# Tuning a minibinder against a PTS sugar transporter subunit

The starting design is a helical, 92-residue minibinder that sits against a helix and nearby loops of its target, PTS sugar transporter subunit IIA from Desulfovibrionales.

Target sequence: MNLSEYTHKNQIIEELSARTKNEVLAELIKPLTEKYSFLNQKEVYDVLLTRENLGTTGIGDGVAIPHGKLEHLDQVLLVTARSSSGVDFAALDHKLVHIFFLVLAPEKSAGKHLKILAFISRMLQNQAFRDAYMRARDRDELWNLINKT

Starting design: MTELAKKFLKALREIKLENFSDEDLEILIEMMKEVLKEGKFSKEEINELEETHILIILGMYLDVFKKELEKHKPNLSPDTVKFFEEIIKEME

A model of the two together, with the target as the first chain:
Amino acid sequence: MNLSEYTHKNQIIEELSARTKNEVLAELIKPLTEKYSFLNQKEVYDVLLTRENLGTTGIGDGVAIPHGKLEHLDQVLLVTARSSSGVDFAALDHKLVHIFFLVLAPEKSAGKHLKILAFISRMLQNQAFRDAYMRARDRDELWNLINKT
Amino acid sequence: MTELAKKFLKALREIKLENFSDEDLEILIEMMKEVLKEGKFSKEEINELEETHILIILGMYLDVFKKELEKHKPNLSPDTVKFFEEIIKEME
């Protein structure tokens, strides 16, 4: 699987300003609403928060995979972001989250979004990848790391 | 049917695994229990899982799932085995 099919360099947030879970969800959306005029910030935020309230997407080891479905998408959209200081994202292991991968999927994605979530979770289980992600100096290095998957 | 079994069944249908037998489902649930054991999930945490968590956790502990698939392969239908072998391939 090649994650570069679902994202772009401008969909990488090199360092989050957010300090809370809700702030992270809002900030992750901004690259998408800047690129795609049909996306509404509040609508996307409400989808992500509703899904997050069913159960945290902070899966442990400093990673979270916020996600949701939208009716008007024709493809999966992916944003990744870093927080050097970490955010309390109510992760399953009760640790701060430093690495975020947002996945927005078409409502009728036929399970493709689940396979992408599984691929991302497998990639993020690799500590060498997480360490490289956190060591990346800038957006270009993060892009190159994701593009190599 | 336990909450785990319901969430797992929902996740399987979302990724287009169809026409599995009740026997295959029982084996797959036992395999997923071994995956969750590796993750040290509490009973409370398991009850709160959603179908998207199931596939995320499968990816996290893929090596455990692969070992379980090999162990149970003789007792699973060939179509179910082929399906999960393809899923594993996509995750690697």

At the centre, the binder's fourth helix lays T52, L55, I56 and M60 across target H67, L114, L117, S121 and I59. Around them, binder E14, D63 and E90 form salt bridges with target K69, R122 and K115, respectively.

All structures and shifts in binding here come from computation, not measurement. Each candidate modifies the working design, the best so far.

## 1. L55I+M60Q

In helix 4, L55 rests on target L114, and M60 on target I59. What do a beta-branched isoleucine and a polar glutamine do here?

Prediction: Computed binding goes up sharply, and both changes are kept. I55 adds target A118, while Q60 adds packing and a backbone hydrogen bond with target S121. Broader contact probably helps, though either change could be responsible.

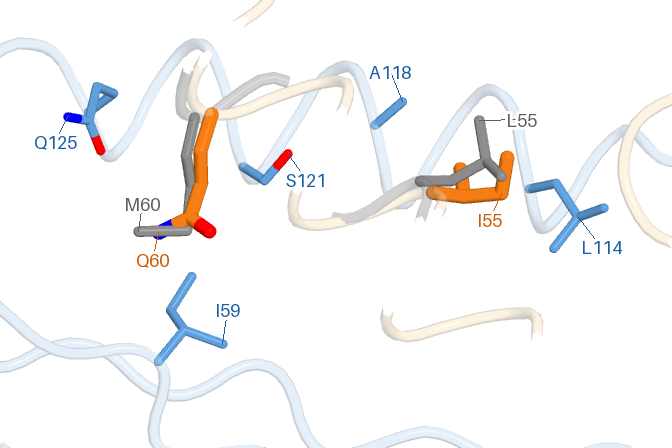
L55I+M60Q near target I59, L114, A118, S121 and Q125, with old side chains gray, new ones orange and target residues blue. Here and below, any dashes link polar atoms that lie close in one sampled model; the text follows the consensus of the predictions, so the two can differ.

## 2. G59S+E92V

G59 in helix 4 grazes target A118, S121 and R122, while the terminal E92 pairs with that arginine. How do serine and valine compare?

Prediction: The candidate scores far below the working design, with no reliable pose. Serine may crowd a tight spot, and valine cannot form a salt bridge.

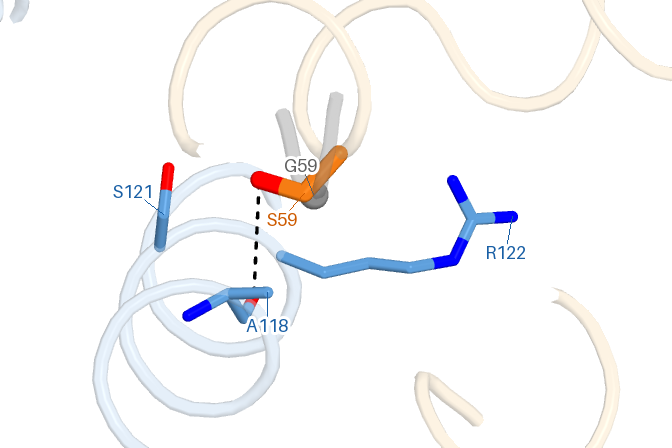
G59S beside target A118, S121 and R122.

## 3. I56V

I56 in helix 4 nestles against target I59 and S121, with a backbone hydrogen bond to the serine. Does one carbon fewer matter?

Prediction: Computed binding goes down steeply. Valine keeps the same partners, so the contacts alone do not explain this; it may fill the space less snugly.

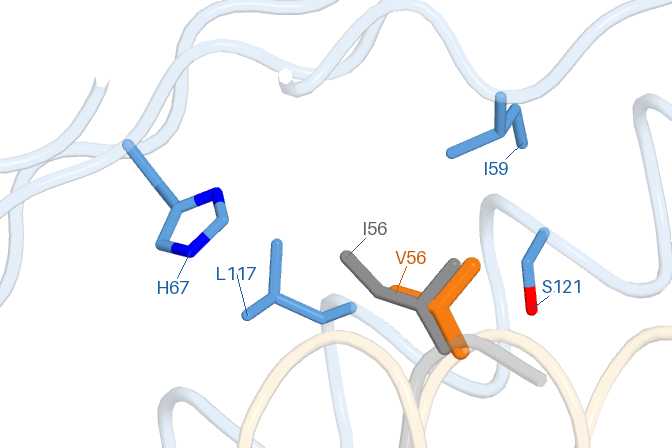
I56V among target I59, H67, L117 and S121.

## 4. F41Y+E48D

Loop residue F41 leans on target L92, while E48 in helix 3 has no lasting target contact. What follows from adding a hydroxyl to one and shortening the other?

Prediction: The pair comes out ahead and joins the working design. Y41 stays on target L92, D48 brushes target L54, and binder E92 stops packing against target R122. None of this clearly explains the gain.

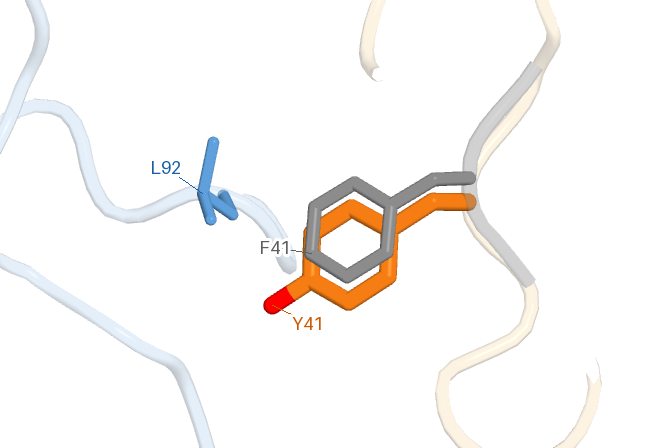
F41Y next to target L92.

## 5. I15K+Q60G

I15 in helix 1 touches target L114, and Q60 meets target I59 and S121. What if the first becomes charged and the second loses its side chain?

Prediction: This candidate comes out far behind. The binder shifts, K15 finds no stable partner, and G60 only skims target Q125. Binder E14 also loses target K69, G111 and H113. Removing packing at two sites probably loosens the pose.

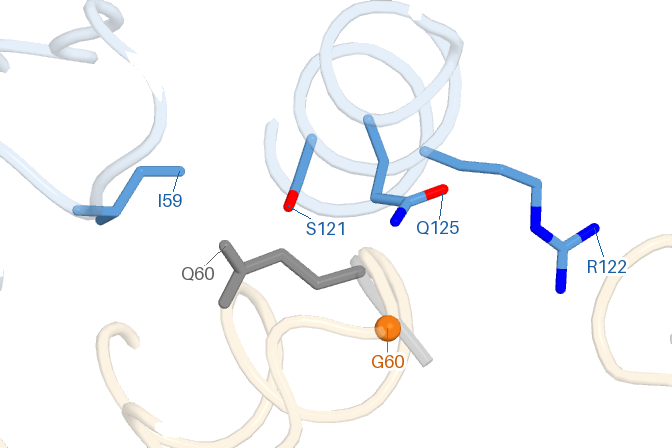
Q60G with target I59, S121, R122 and Q125.

## 6. I56S

Can a small, polar serine take over from I56 against target I59 and S121?

Prediction: It scores far below the working design, and the binder cannot be placed with confidence. Together with valine, this suggests the site needs enough nonpolar bulk.

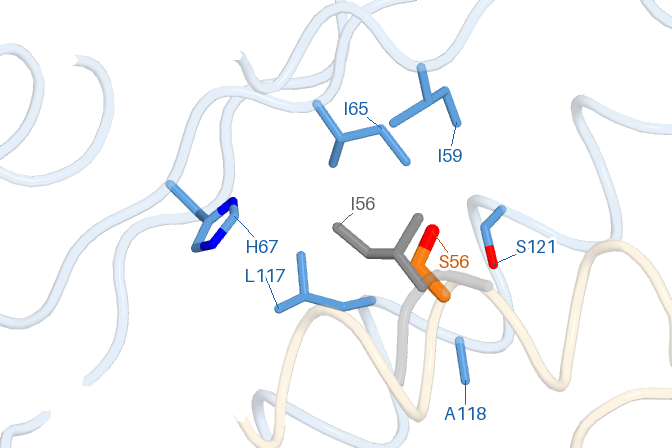
I56S laid onto the earlier design's pose, with target I59, I65, H67, L117, A118 and S121.

## 7. E14Y+D63E

E14 in helix 1 bridges to target K69 and contacts target G111, H113 and L114. D63 in helix 5 pairs with target R122. How do an aromatic ring and a longer acid fare?

Prediction: Computed binding goes down a long way. Y14 lies against target K69 and L114 without the salt bridge. E63 still pairs with target R122, but binder E92 no longer does. The lost charge pairs may outweigh new contacts from binder H53 and I87.

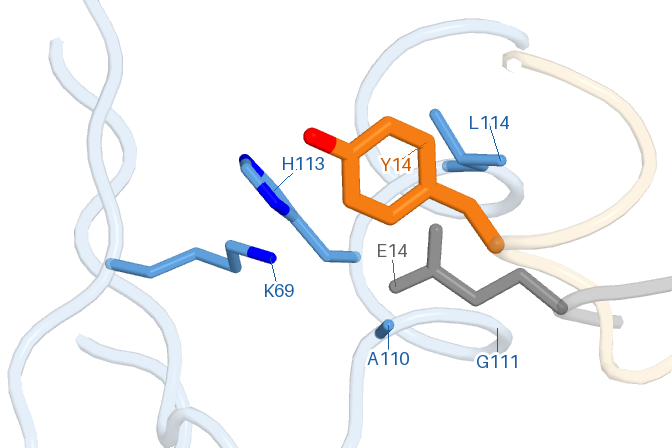
E14Y near target K69, A110, G111, H113 and L114.

## 8. E90D+E92A

E90 in helix 6 both packs and forms a salt bridge with target K115, while E92 pairs with target R122. What does trimming both do?

Prediction: The candidate comes out behind. D90 keeps its bridge but loses the packing, and A92 merely grazes target F119 and R122. Glutamate's reach and charge probably suit this basic edge.

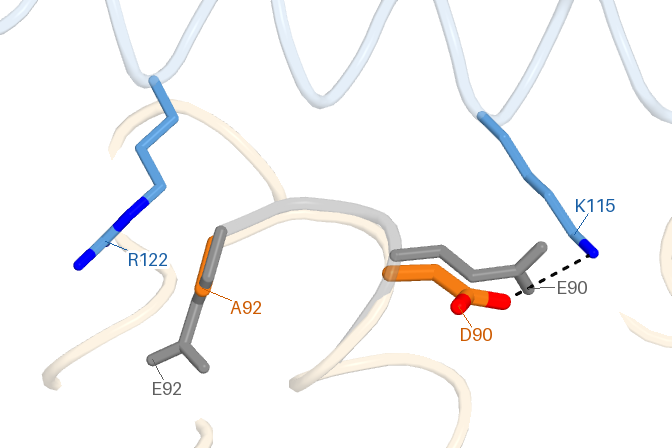
E90D+E92A with target K115 and R122.

## 9. Q60G

Q60 lies against target I59 and S121. What does glycine do here on its own?

Prediction: Computed binding goes down. The backbone hydrogen bond to target S121 survives, but the packing disappears, which likely explains the loss. The larger drop in candidate 5 suggests I15K carries its own cost.

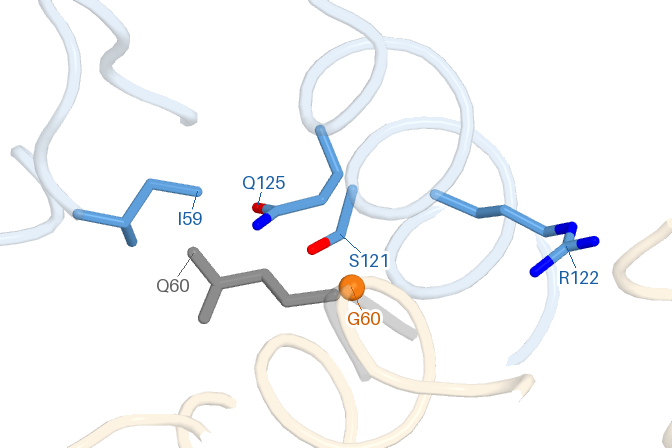
Q60G beside target I59, S121, R122 and Q125.

## 10. I56Y

How does a large aromatic side chain fare where I56 meets target I59 and S121?

Prediction: Tyrosine scores far below isoleucine, and no convincing pose emerges. With smaller and larger replacements both behind, the site appears to select for isoleucine's size and shape.

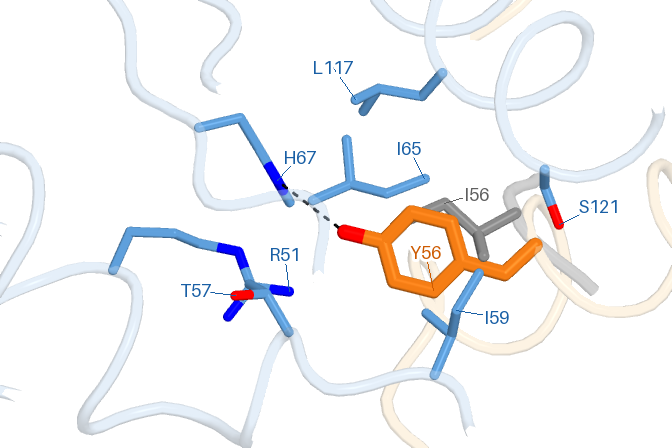
I56Y among target R51, T57, I59, I65, H67, L117 and S121.

## 11. L28P

L28 in helix 2 makes no persistent target contact. What happens with proline, which restricts the backbone?

Prediction: The change comes out ahead and is carried forward. P28 also stays off the target. Binder E14 trades its links to target K69, G111 and H113 for packing on target A110, and binder I15 gains target K115. Proline may subtly reposition the helices, but the cause is uncertain.

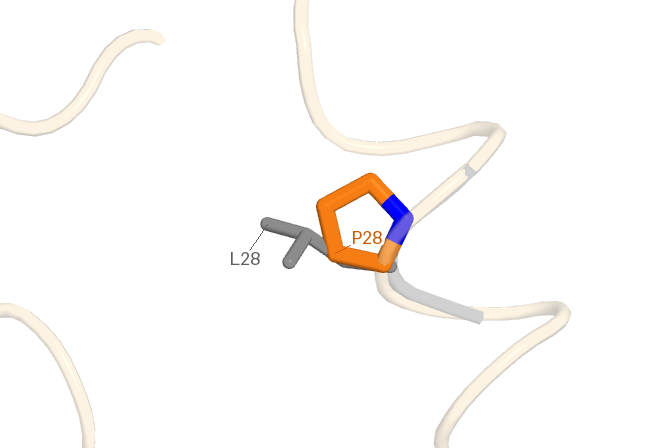
L28P, with no target residue close enough to draw.

## 12. Y61E

Y61, in the loop after helix 4, only brushes target Q125. What does an acid do in its place?

Prediction: Computed binding goes down sharply. E61 has no regular target partner and binder E14 leaves target A110, although binder K40 and H53 gain contacts. That hardly explains the drop; perhaps the ring supports the binder's own fold.

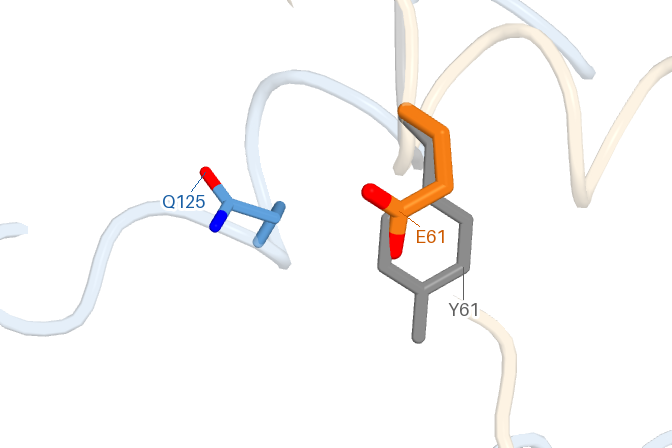
Y61E near target Q125.

## 13. E14D+Y41F

E14 now rests on target A110, and Y41 on target L92. What if the acid is shortened and the hydroxyl removed?

Prediction: The pair scores below the working design. Both residues keep their partners, but binder Q60 loses its backbone hydrogen bond to target S121, so the cost may be indirect.

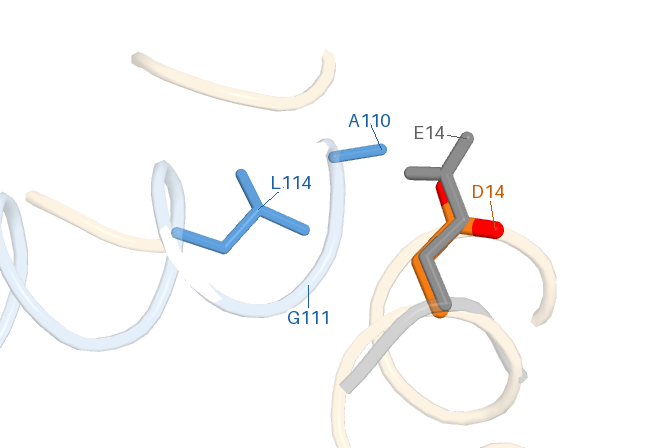
E14D beside target A110, G111 and L114.

## 14. I15V+E92G

I15 contacts target L114 and K115, with a backbone hydrogen bond to the lysine, and E92 bridges to target R122. How do smaller residues compare?

Prediction: They come out far behind. V15 keeps the packing without the hydrogen bond, and G92 just skims target F119 and R122. Either loss could matter, even though binder E14 regains its backbone bond to target G111.

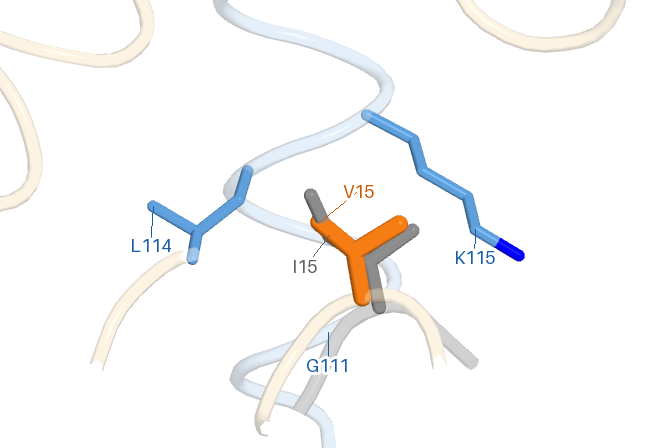
I15V with target G111, L114 and K115.

## 15. E14D+M91R

E14 touches target A110, while M91 in helix 6 covers target A118. What do aspartate and arginine bring?

Prediction: Computed binding goes down heavily, leaving no dependable pose. Arginine may be unwelcome on a nonpolar spot between target K115 and R122, though its effect is not isolated.

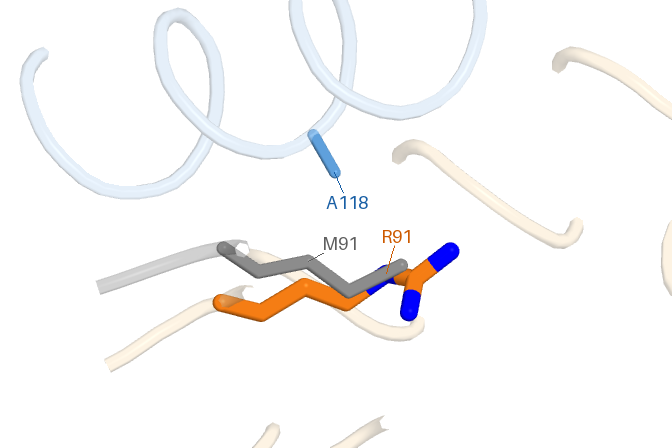
M91R next to target A118.

## 16. I15G+T52R

I15 sits on target L114 and K115. T52 in helix 4 hydrogen-bonds to target R51 and H67 and fits against target H67, L114 and L117. What if one shrinks and the other grows?

Prediction: The candidate scores far below the working design and has no trustworthy placement. Glycine removes a nonpolar side chain, while arginine probably crowds its site and repels target R51.

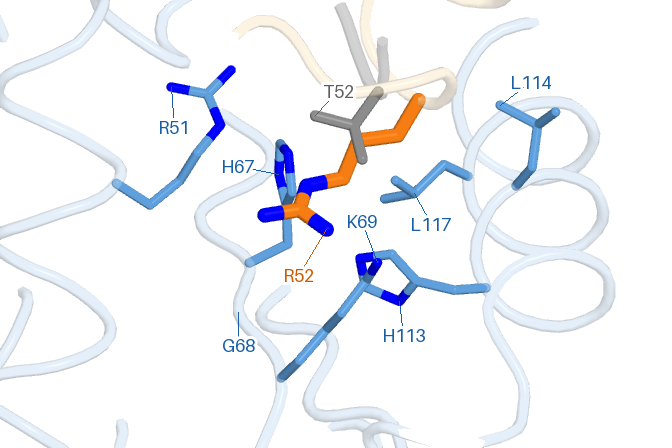
T52R among target R51, H67, G68, K69, H113, L114 and L117.

## What this target wants

The best design is candidate 11, which carries L28P+F41Y+E48D+L55I+M60Q. It comes out far ahead of the start in the prediction, with a confidently modelled interface.

Final design: MTELAKKFLKALREIKLENFSDEDLEIPIEMMKEVLKEGKYSKEEINDLEETHIIIILGQYLDVFKKELEKHKPNLSPDTVKFFEEIIKEME

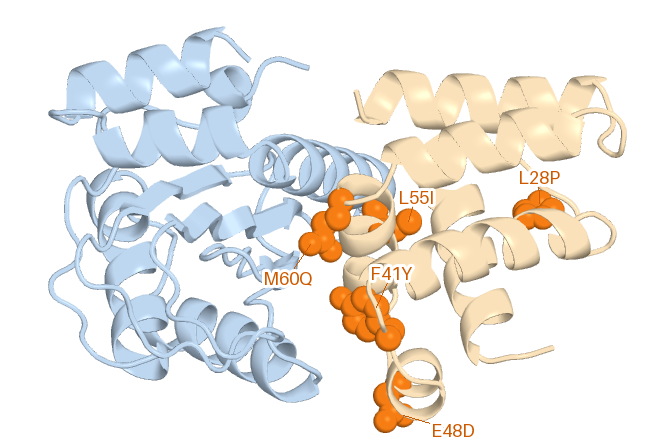
The final complex, with the target pale blue, the binder pale orange and side chains that differ from the start as orange spheres.

The predictions favor a closely fitted helix 4. The clearest preferences are isoleucine at binder position 56, over valine, serine or tyrosine, and glutamine over glycine at 60, both against target I59 and S121. Paired changes also support a small hydrogen-bonding T52 and a nonpolar I55.

Around that core, the favored design keeps nonpolar I15 and M91 on target L114 and A118, and aromatic Y41 on target L92. Its acids meet the target's basic edge: E90 with target K115, and D63 and E92 with target R122.

The predictions argue against resizing binder position 56 and, less directly, against positive charges at 15, 52 or 91 or removing the acid at 92. They also favor binder P28 and Y61, so residues with little or no target contact still deserve attention.